# Side-chain substitutions in a minibinder against a host attachment protein

The target is a host attachment protein from Pseudomonadota, possibly a single domain of it. The site lies toward its C-terminus and spans a helical surface, an adjoining strand and a proline-rich loop.

Target sequence: MEITWVVVADQARARLFSASDQRGPLEEVEELVNPEGRLHDRDLNADSPGRAFDSMGEGRHAMGKHHSPKEQEAIRFAHEVGKRLAAGLQDGAYRHLIISATPHFLGLLRETLSEDVAKRVLLELHKDLTALSSDEIRAHLPERLPREPLSSEG

Starting minibinder, 83 residues: SAERIARIILENQGRAAKSLLREIVEEGKISEELAKKYSDAIDRLVEKGTKELVYEFYYVYSKIAGEPSEEDVEELERLVAAQ

The two are predicted to dock like this:
């Protein structure tokens, strides 16, 4: 049975769906939530450092090449999503993967995906569909979900 | 690296799109001539990079696999021509 997972995500949440049939409906399997998503962004506006120290700061070179707490939380969330996709692949939960996310979050996901997971991705959409129902999400996908060219050679 | 991951995904999407075009031709839903035009467009998108490919493939998959209207086909043709 060739199971497809459909991931719809933004920096605040990721919803994972399963389709066992190229033309059938999506069934939601799991939702991952970033509790720091939208509220954190809006609440941190007052933290601008109108007076800076200057710093020495330079920053934290924790290898986050990203500069804000909001961005760091998005990176951590993308890593959590990537780990879940890797675990699902290892467990044989899907053979094909479709991802829909904002362009920015999709870029963050690509930094966390293994090559084995990436080889399963057959379609990327640059849309945030996280607020839609499963039927509405299904309607944004091709009537016949893509298969091939999945290769076991890797 | 993220660049290598993006390339893997892009190449997979191109191959999956061509496979679907072949199935649709075999089912009689589009002509061989139109399928070749779209297959050539997919090859150019793969050579160029990732962003345009995502939207172009979504349009191709959604419209060709369903029952595309004349307006949908014209929009796809404009997107392909912009390559």

Initially, binder helix 1 supplies most of the interface, running from target Arg110 past the strand at Leu123 and Glu124 to the loop at Arg144. All structures and outcomes here are computed, so each ranking reflects a prediction and not a laboratory measurement. Each design is made from, and compared with, the best one so far, called the current lead.

## Helix 1 along the target strand

Design 1 carries Gln13→Met. Binder Gln13 lies against target Leu123 and Glu124 and hydrogen-bonds to the Glu124 backbone. The design ranks far lower than the start and cannot be placed reliably on the target. Methionine has a similar reach but no amide, which suggests that the hydrogen bond helps position the helix.

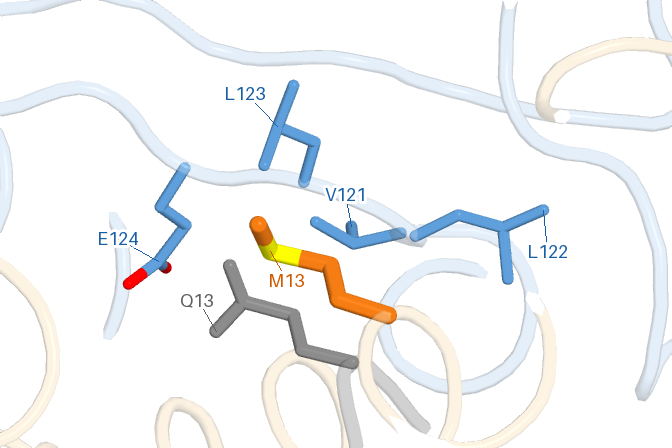
Gln13→Met overlaid on the earlier pose near target Leu123 and Glu124, with the old side chain gray, the new one orange and target residues blue. Here and below, any dashes link polar atoms that lie close in one sampled model; some don't hold up in repeat predictions, and the text doesn't count them.

Design 2 combines Ile5→Phe, Asn12→Ser, Ala16→Leu and Lys51→Arg. Ile5 sits among target Arg110, Leu113, Glu115 and Ala118, and Asn12 hydrogen-bonds to the target backbone at Ala118 and Lys119. Ala16 grazes the target, while Lys51 has no stable partner. The combination ranks far lower, with an uncertain placement. Crowding by phenylalanine or serine's shorter reach could contribute, but no substitution is isolated.

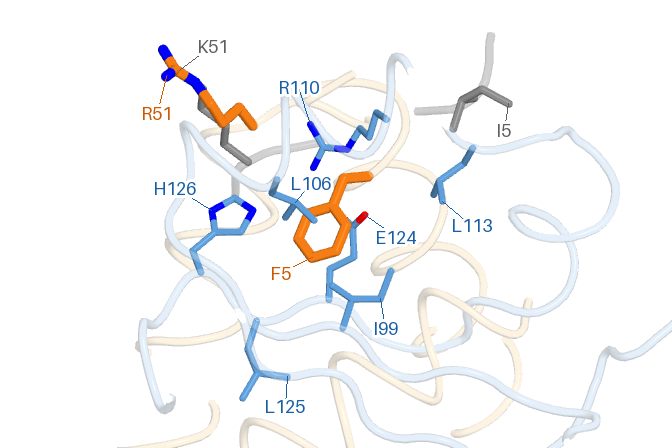
Ile5→Phe and Lys51→Arg overlaid on the earlier pose, with target Arg110, Leu113 and His126.

Design 3 makes Ile9→Val, at a residue nestled against target Ala118, Val121 and Glu124. It ranks far lower, and no dependable arrangement emerges. Valine is only one carbon smaller, so close filling of this patch appears important.

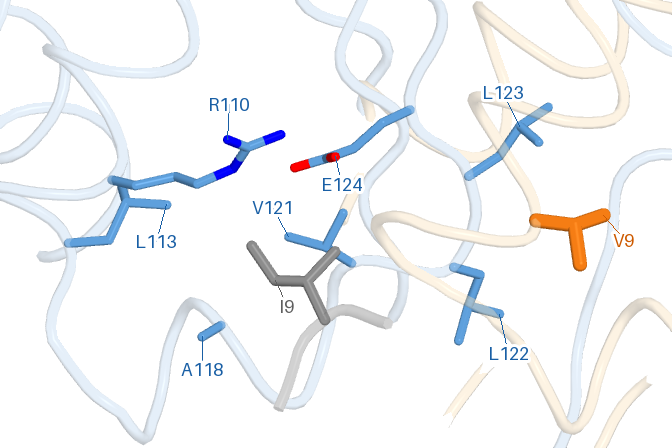
Ile9→Val overlaid on the earlier pose, with target Ala118, Val121 and Glu124.

Design 4 makes Ala16→Val, where alanine only brushes target Leu122, Pro146, Arg147 and Pro149. It ranks higher and becomes the current lead. Val16 rests against target Leu122 and Pro146, and binder Arg15 gains a salt bridge to target Glu148. The added methyl groups probably fill a small hydrophobic gap.

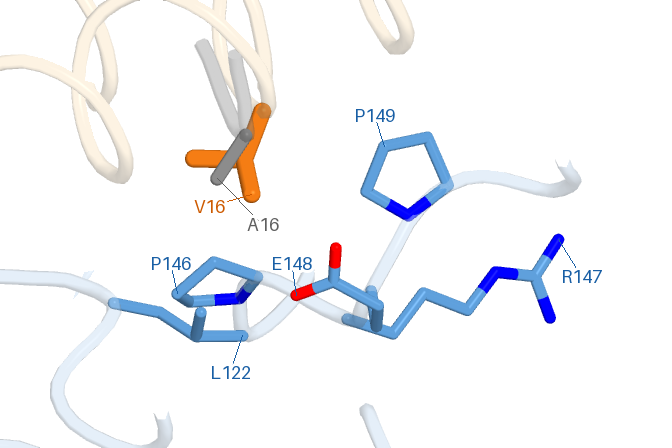
Ala16→Val with target Leu122, Pro146 and Glu148.

Design 5 pairs Asn12→Lys with Tyr58→Gln. In the current lead, Asn12 hydrogen-bonds to the backbone of target Ala118, Lys119 and Val121. Tyr58, on helix 3, contacts target Leu125 and bonds to the His140 backbone. The pair ranks far lower and has no trustworthy placement. Lysine cannot both donate and accept hydrogen bonds as an amide does, and glutamine lacks tyrosine's ring; either loss may matter.

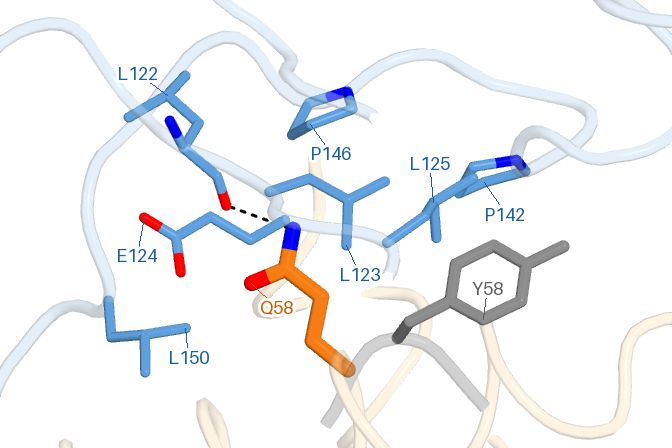
Tyr58→Gln with target Leu123, Leu125 and Pro142.

Design 6 applies Gln13→Met with Val16 present. Gln13 still contacts target Leu123 and bonds to the Glu124 backbone. Again the result ranks far lower, with its position unresolved. The packing gained at Val16 apparently cannot offset the missing polar contact.

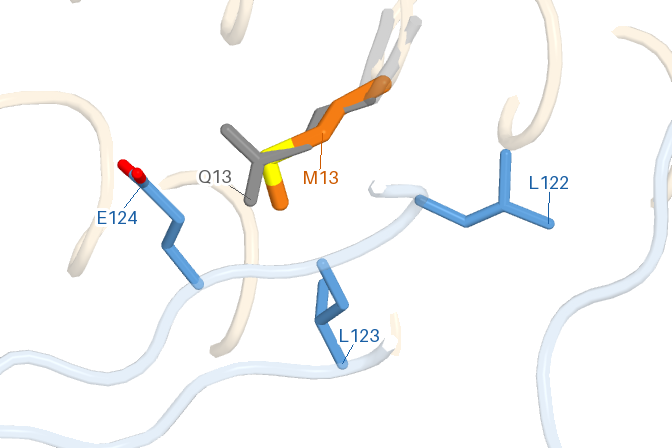
Gln13→Met overlaid on the earlier pose, with target Leu122, Leu123 and Glu124.

## Helix 3 and the interface rim

Design 7 introduces Val54→Lys and Phe57→Lys. Val54 skims target Arg110, Glu124 and His126, and Phe57 skims target Leu123. This design ranks lower. Neither lysine finds a lasting partner, binder Tyr58 loses its contact with target Leu125 and its bond to His140, and binder Leu20 leaves target Arg144. The original hydrophobic residues may support the interface indirectly.

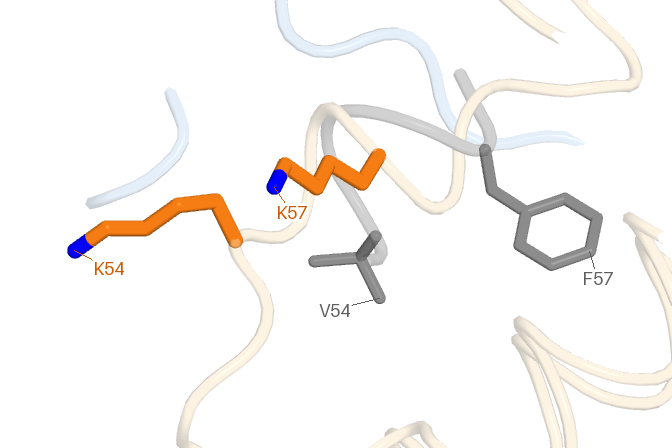
Val54→Lys and Phe57→Lys, with the old binder overlaid on the new pose and no target residue near enough to draw.

Design 8 carries Ala2→Ser and Ala65→Ser. Ala2 touches target Glu111, and Ala65 is just within reach of target Pro142. The ranking is essentially unchanged, and the current lead stays. Ser2 keeps the same contact and Ser65 remains marginal, so these rim positions seem to tolerate a small hydroxyl group.

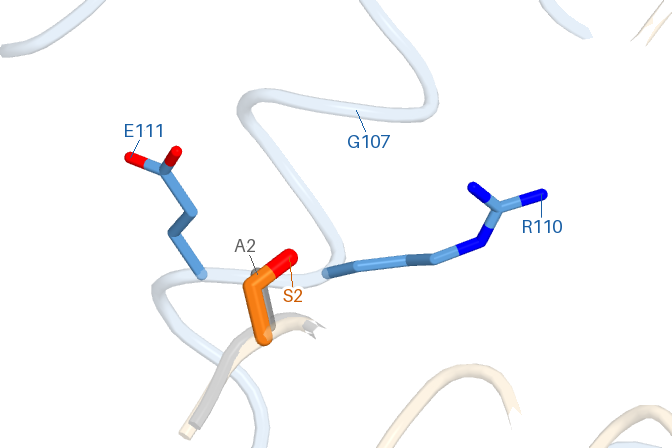
Ala2→Ser with target Gly107, Arg110 and Glu111.

## Helix 1 between the strand and the loop

Design 9 combines Val16→Arg with Lys51→Leu. Val16 lies against target Leu122 and Pro146, whereas Lys51 makes no persistent contact. The design ranks far lower, without a reliable complex. A long, charged side chain plausibly suits this nonpolar gap poorly, although Leu51 may also contribute.

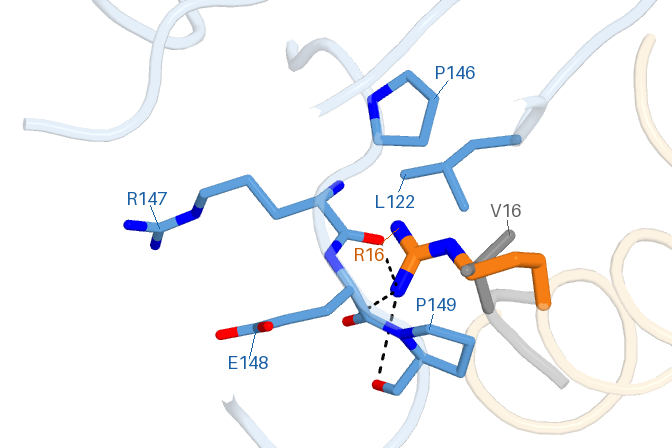
Val16→Arg with target Leu122, Pro146 and Arg147.

Design 10 makes Val16→Trp alone, at the same contact with target Leu122 and Pro146. It ranks far lower. Trp16 keeps both partners and adds target Leu145, and binder Tyr61 reaches target Leu123, but binder Arg15 loses its salt bridge to target Glu148. The indole is probably too bulky for the loop to settle as before, despite the added contacts.

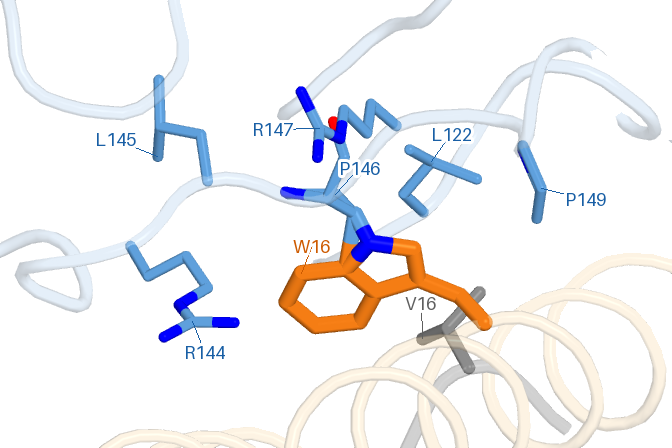
Val16→Trp with target Leu122, Leu145 and Pro146.

In design 11, Gln13→Trp accompanies Tyr55→Glu. Gln13 bonds to the backbone of target Glu124, and Tyr55 leans on target His126. The result ranks far lower and its placement is unclear. Tryptophan may crowd the strand while removing the amide, and glutamate gives up an aromatic contact; the effects cannot be separated.

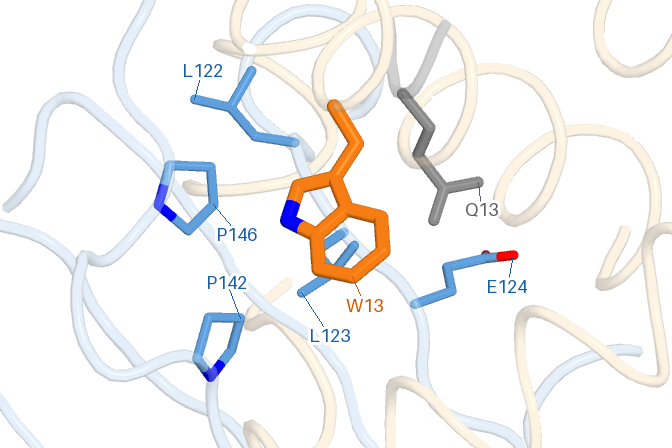
Gln13→Trp overlaid on the earlier pose, with target Leu122, Leu123 and Glu124.

Design 12 carries Ile9→Lys and Glu27→Gln. Ile9 covers target Ala118, Val121 and Glu124, while Glu27 forms a salt bridge with target Arg144. It ranks far lower, leaving no credible docking. Burying a charge at position 9 is a likely cost, possibly compounded by neutralizing Glu27.

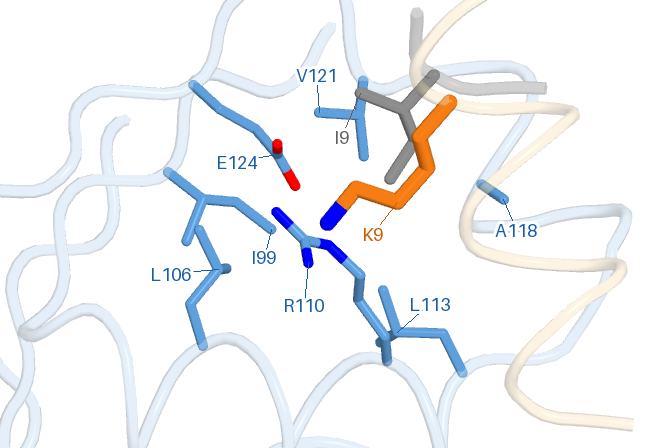
Ile9→Lys overlaid on the earlier pose, with target Leu113, Ala118 and Val121.

Design 13 joins Gln13→Ser and Glu27→Tyr, replacing the partners of the target's Glu124 backbone and Arg144, respectively. This pair ranks far lower, with no well-defined position. Serine is probably too short to reproduce glutamine's bond, and tyrosine cannot keep the salt bridge.

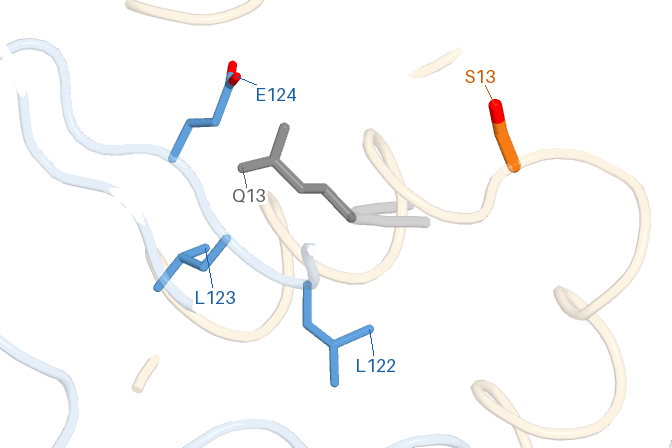
Gln13→Ser overlaid on the earlier pose, with target Leu122, Leu123 and Glu124.

## Helix 3 beside the target loop

Design 14 makes Phe57→Val, where the ring has only glancing contact with target Leu123. It probably ranks lower, and the current lead is kept. Val57 has no consistent target partner. So small a change in contacts does little to explain the result.

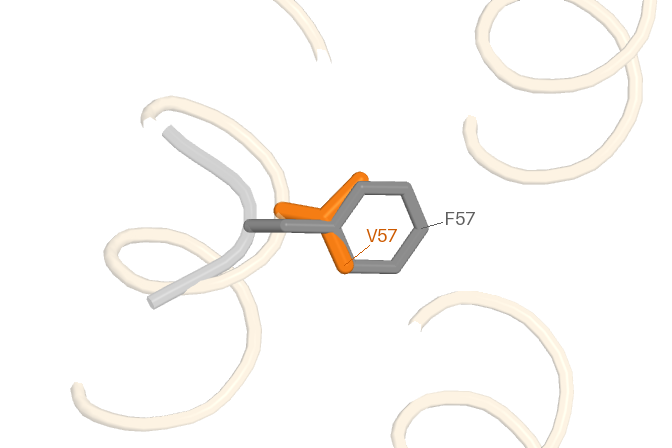
Phe57→Val, with no target residue near enough to draw.

Design 15 introduces Ala65→Val and Gly66→Glu. Ala65 lightly touches target Pro142, and Gly66 has no stable contact. The design ranks higher, and both substitutions pass into the current lead. Val65 lies against target Arg144, binder Asn12 gains contact with target Lys119, and Glu66 has no regular partner. Added packing or a helix stiffened by replacing glycine could explain the gain.

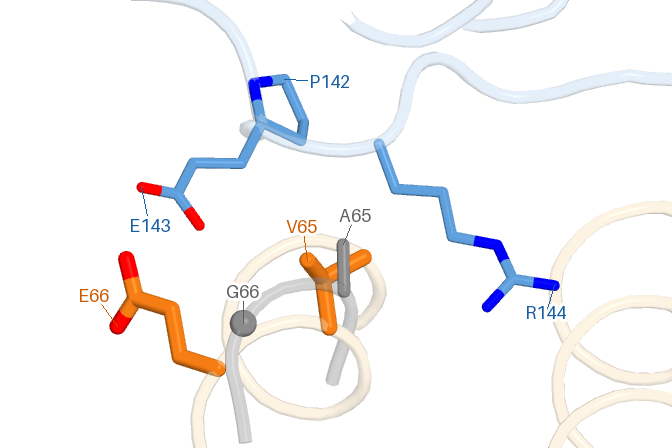
Ala65→Val and Gly66→Glu with target Pro142, Glu143 and Arg144.

## Helices 1 and 3 across the strand

Design 16 pairs Gln13→Phe with Val65→Gln. Gln13 bonds to the backbone of target Glu124, and Val65 contacts target Arg144. It ranks lower. Phe13 spreads over target Leu122, Leu123 and Glu124, while Gln65 meets target Pro142 and bonds to the Arg144 backbone. Binder Ala2, Ala6 and Ile9 lose contact with target Glu111, Arg110 and Glu124, respectively, suggesting that helix 1 sits less well despite gains elsewhere.

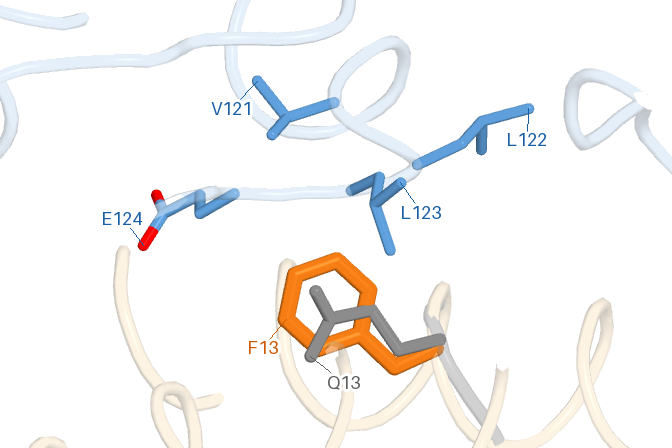
Gln13→Phe with target Leu122, Leu123 and Glu124.

Design 17 carries Val16→Leu and Glu27→Asp. Val16 contacts target Leu122 and Pro146, and Glu27 pairs with target Arg144. The design ranks far lower. Leu16 retains only Pro146, Asp27 loses the salt bridge, and binder Asn12 loses its bond to target Val121 amid other rearrangements. Both substitutions preserve chemical character, so shape and reach are the likely issue.

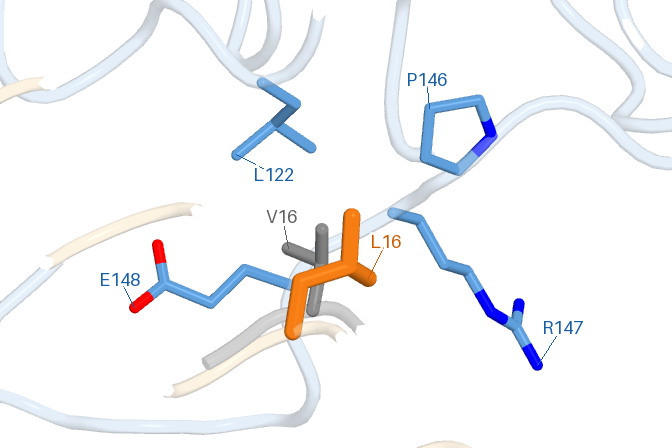
Val16→Leu with target Leu122, Pro146 and Glu148.

Design 18 combines Gln13→Met, Leu34→Lys, Thr50→Asn and Lys51→Asn. Gln13 contacts target Leu123 and bonds to the Glu124 backbone, and Lys51 grazes target Arg110. Leu34, in helix 2, and Thr50, in a loop, have no lasting target contacts. The combination ranks higher and becomes the current lead.

The binder shifts on the target. Met13 lies against target Leu123 and Glu124, Asn51 hydrogen-bonds to target Glu124 and His126, and Lys34 and Asn50 remain off the interface. Binder Tyr55 gains contact with target Leu123 and a bond to the His140 backbone, while binder Leu20 and Glu27 lose their hold on target Arg144. New bonds from helix 3 may compensate for the missing glutamine amide, which would explain why methionine is tolerated here, but no substitution can be credited alone.

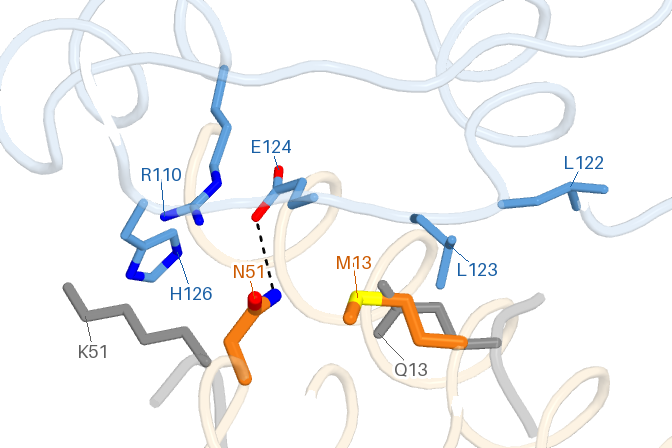
Gln13→Met and Lys51→Asn with target Leu123, Glu124 and His126.

Design 19 introduces Arg4→Asn, Ile9→Met, Met13→Ser and Leu20→Glu. Arg4 forms a salt bridge with target Glu115, and Ile9 contacts target Ala118, Val121 and Glu124. Met13 covers target Leu123 and Glu124, and Leu20 brushes target Arg144. The result ranks far lower. Asn4 hydrogen-bonds to Glu115, Met9 keeps isoleucine's partners, Ser13 bonds to the backbone of target Leu122, and Glu20 forms a salt bridge with Arg144. These polar contacts apparently cannot offset some combination of lost charge pairing at position 4, altered shape at 9 and reduced packing at 13.

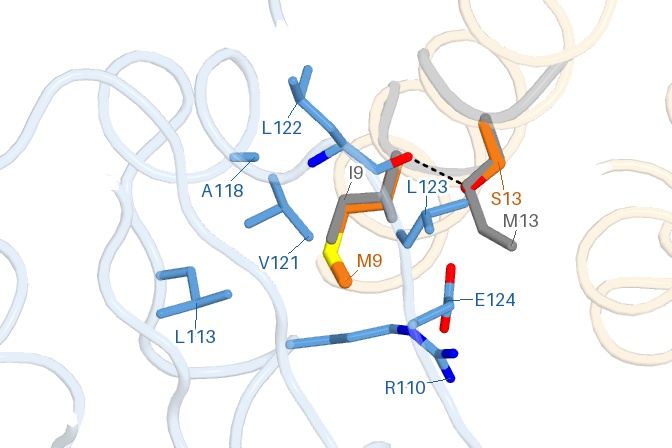
Ile9→Met and Met13→Ser with target Ala118, Val121, Leu122 and Glu124.

## The whole interface

Design 18 is the best overall, ranking far higher than the start with a confidently predicted interface. It carries Gln13→Met, Ala16→Val, Leu34→Lys, Thr50→Asn, Lys51→Asn, Ala65→Val and Gly66→Glu.

Final sequence: SAERIARIILENMGRVAKSLLREIVEEGKISEEKAKKYSDAIDRLVEKGNNELVYEFYYVYSKIVEEPSEEDVEELERLVAAQ

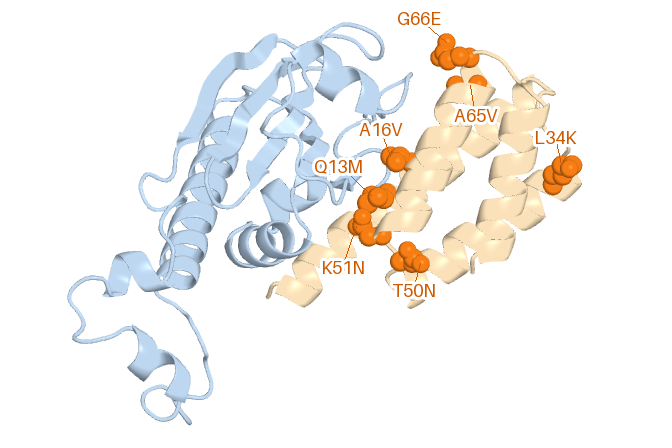
The final complex, with the target pale blue, the binder pale orange and side chains that differ from the start as orange spheres.

The predictions favor closely fitted side chains along binder helix 1. Ile5, Ile8 and Ile9 cover the surface around target Ala118, and the Asn12 amide bonds to the exposed target backbone. Valine is the best residue tried at position 16, against target Leu122 and Pro146. Binder Arg4, Arg15 and Glu23 flank this core with salt bridges to target Glu115, Glu148 and Arg144, respectively.

They also favor a hydrogen-bonding partner for target Glu124, supplied by either binder Gln13 or, in the shifted arrangement with Met13, Asn51. In that arrangement helix 3 contributes broadly. Binder Glu52 bonds to target His126, Tyr55, Tyr58 and Tyr59 gather around target Pro142, Ser62 bonds to the backbone of target Glu143, and Glu66 pairs with target Arg23. None of these helix 3 contacts is tested individually.

The clearest changes to avoid are shortening Ile9 to valine, placing tryptophan at position 16 and removing the Gln13 amide without compensation. Combined substitutions also argue, less directly, against positive charges at binder positions 9, 12, 16, 54 and 57. Overall, the predictions favor matched shape and well-placed hydrogen bonds over added bulk.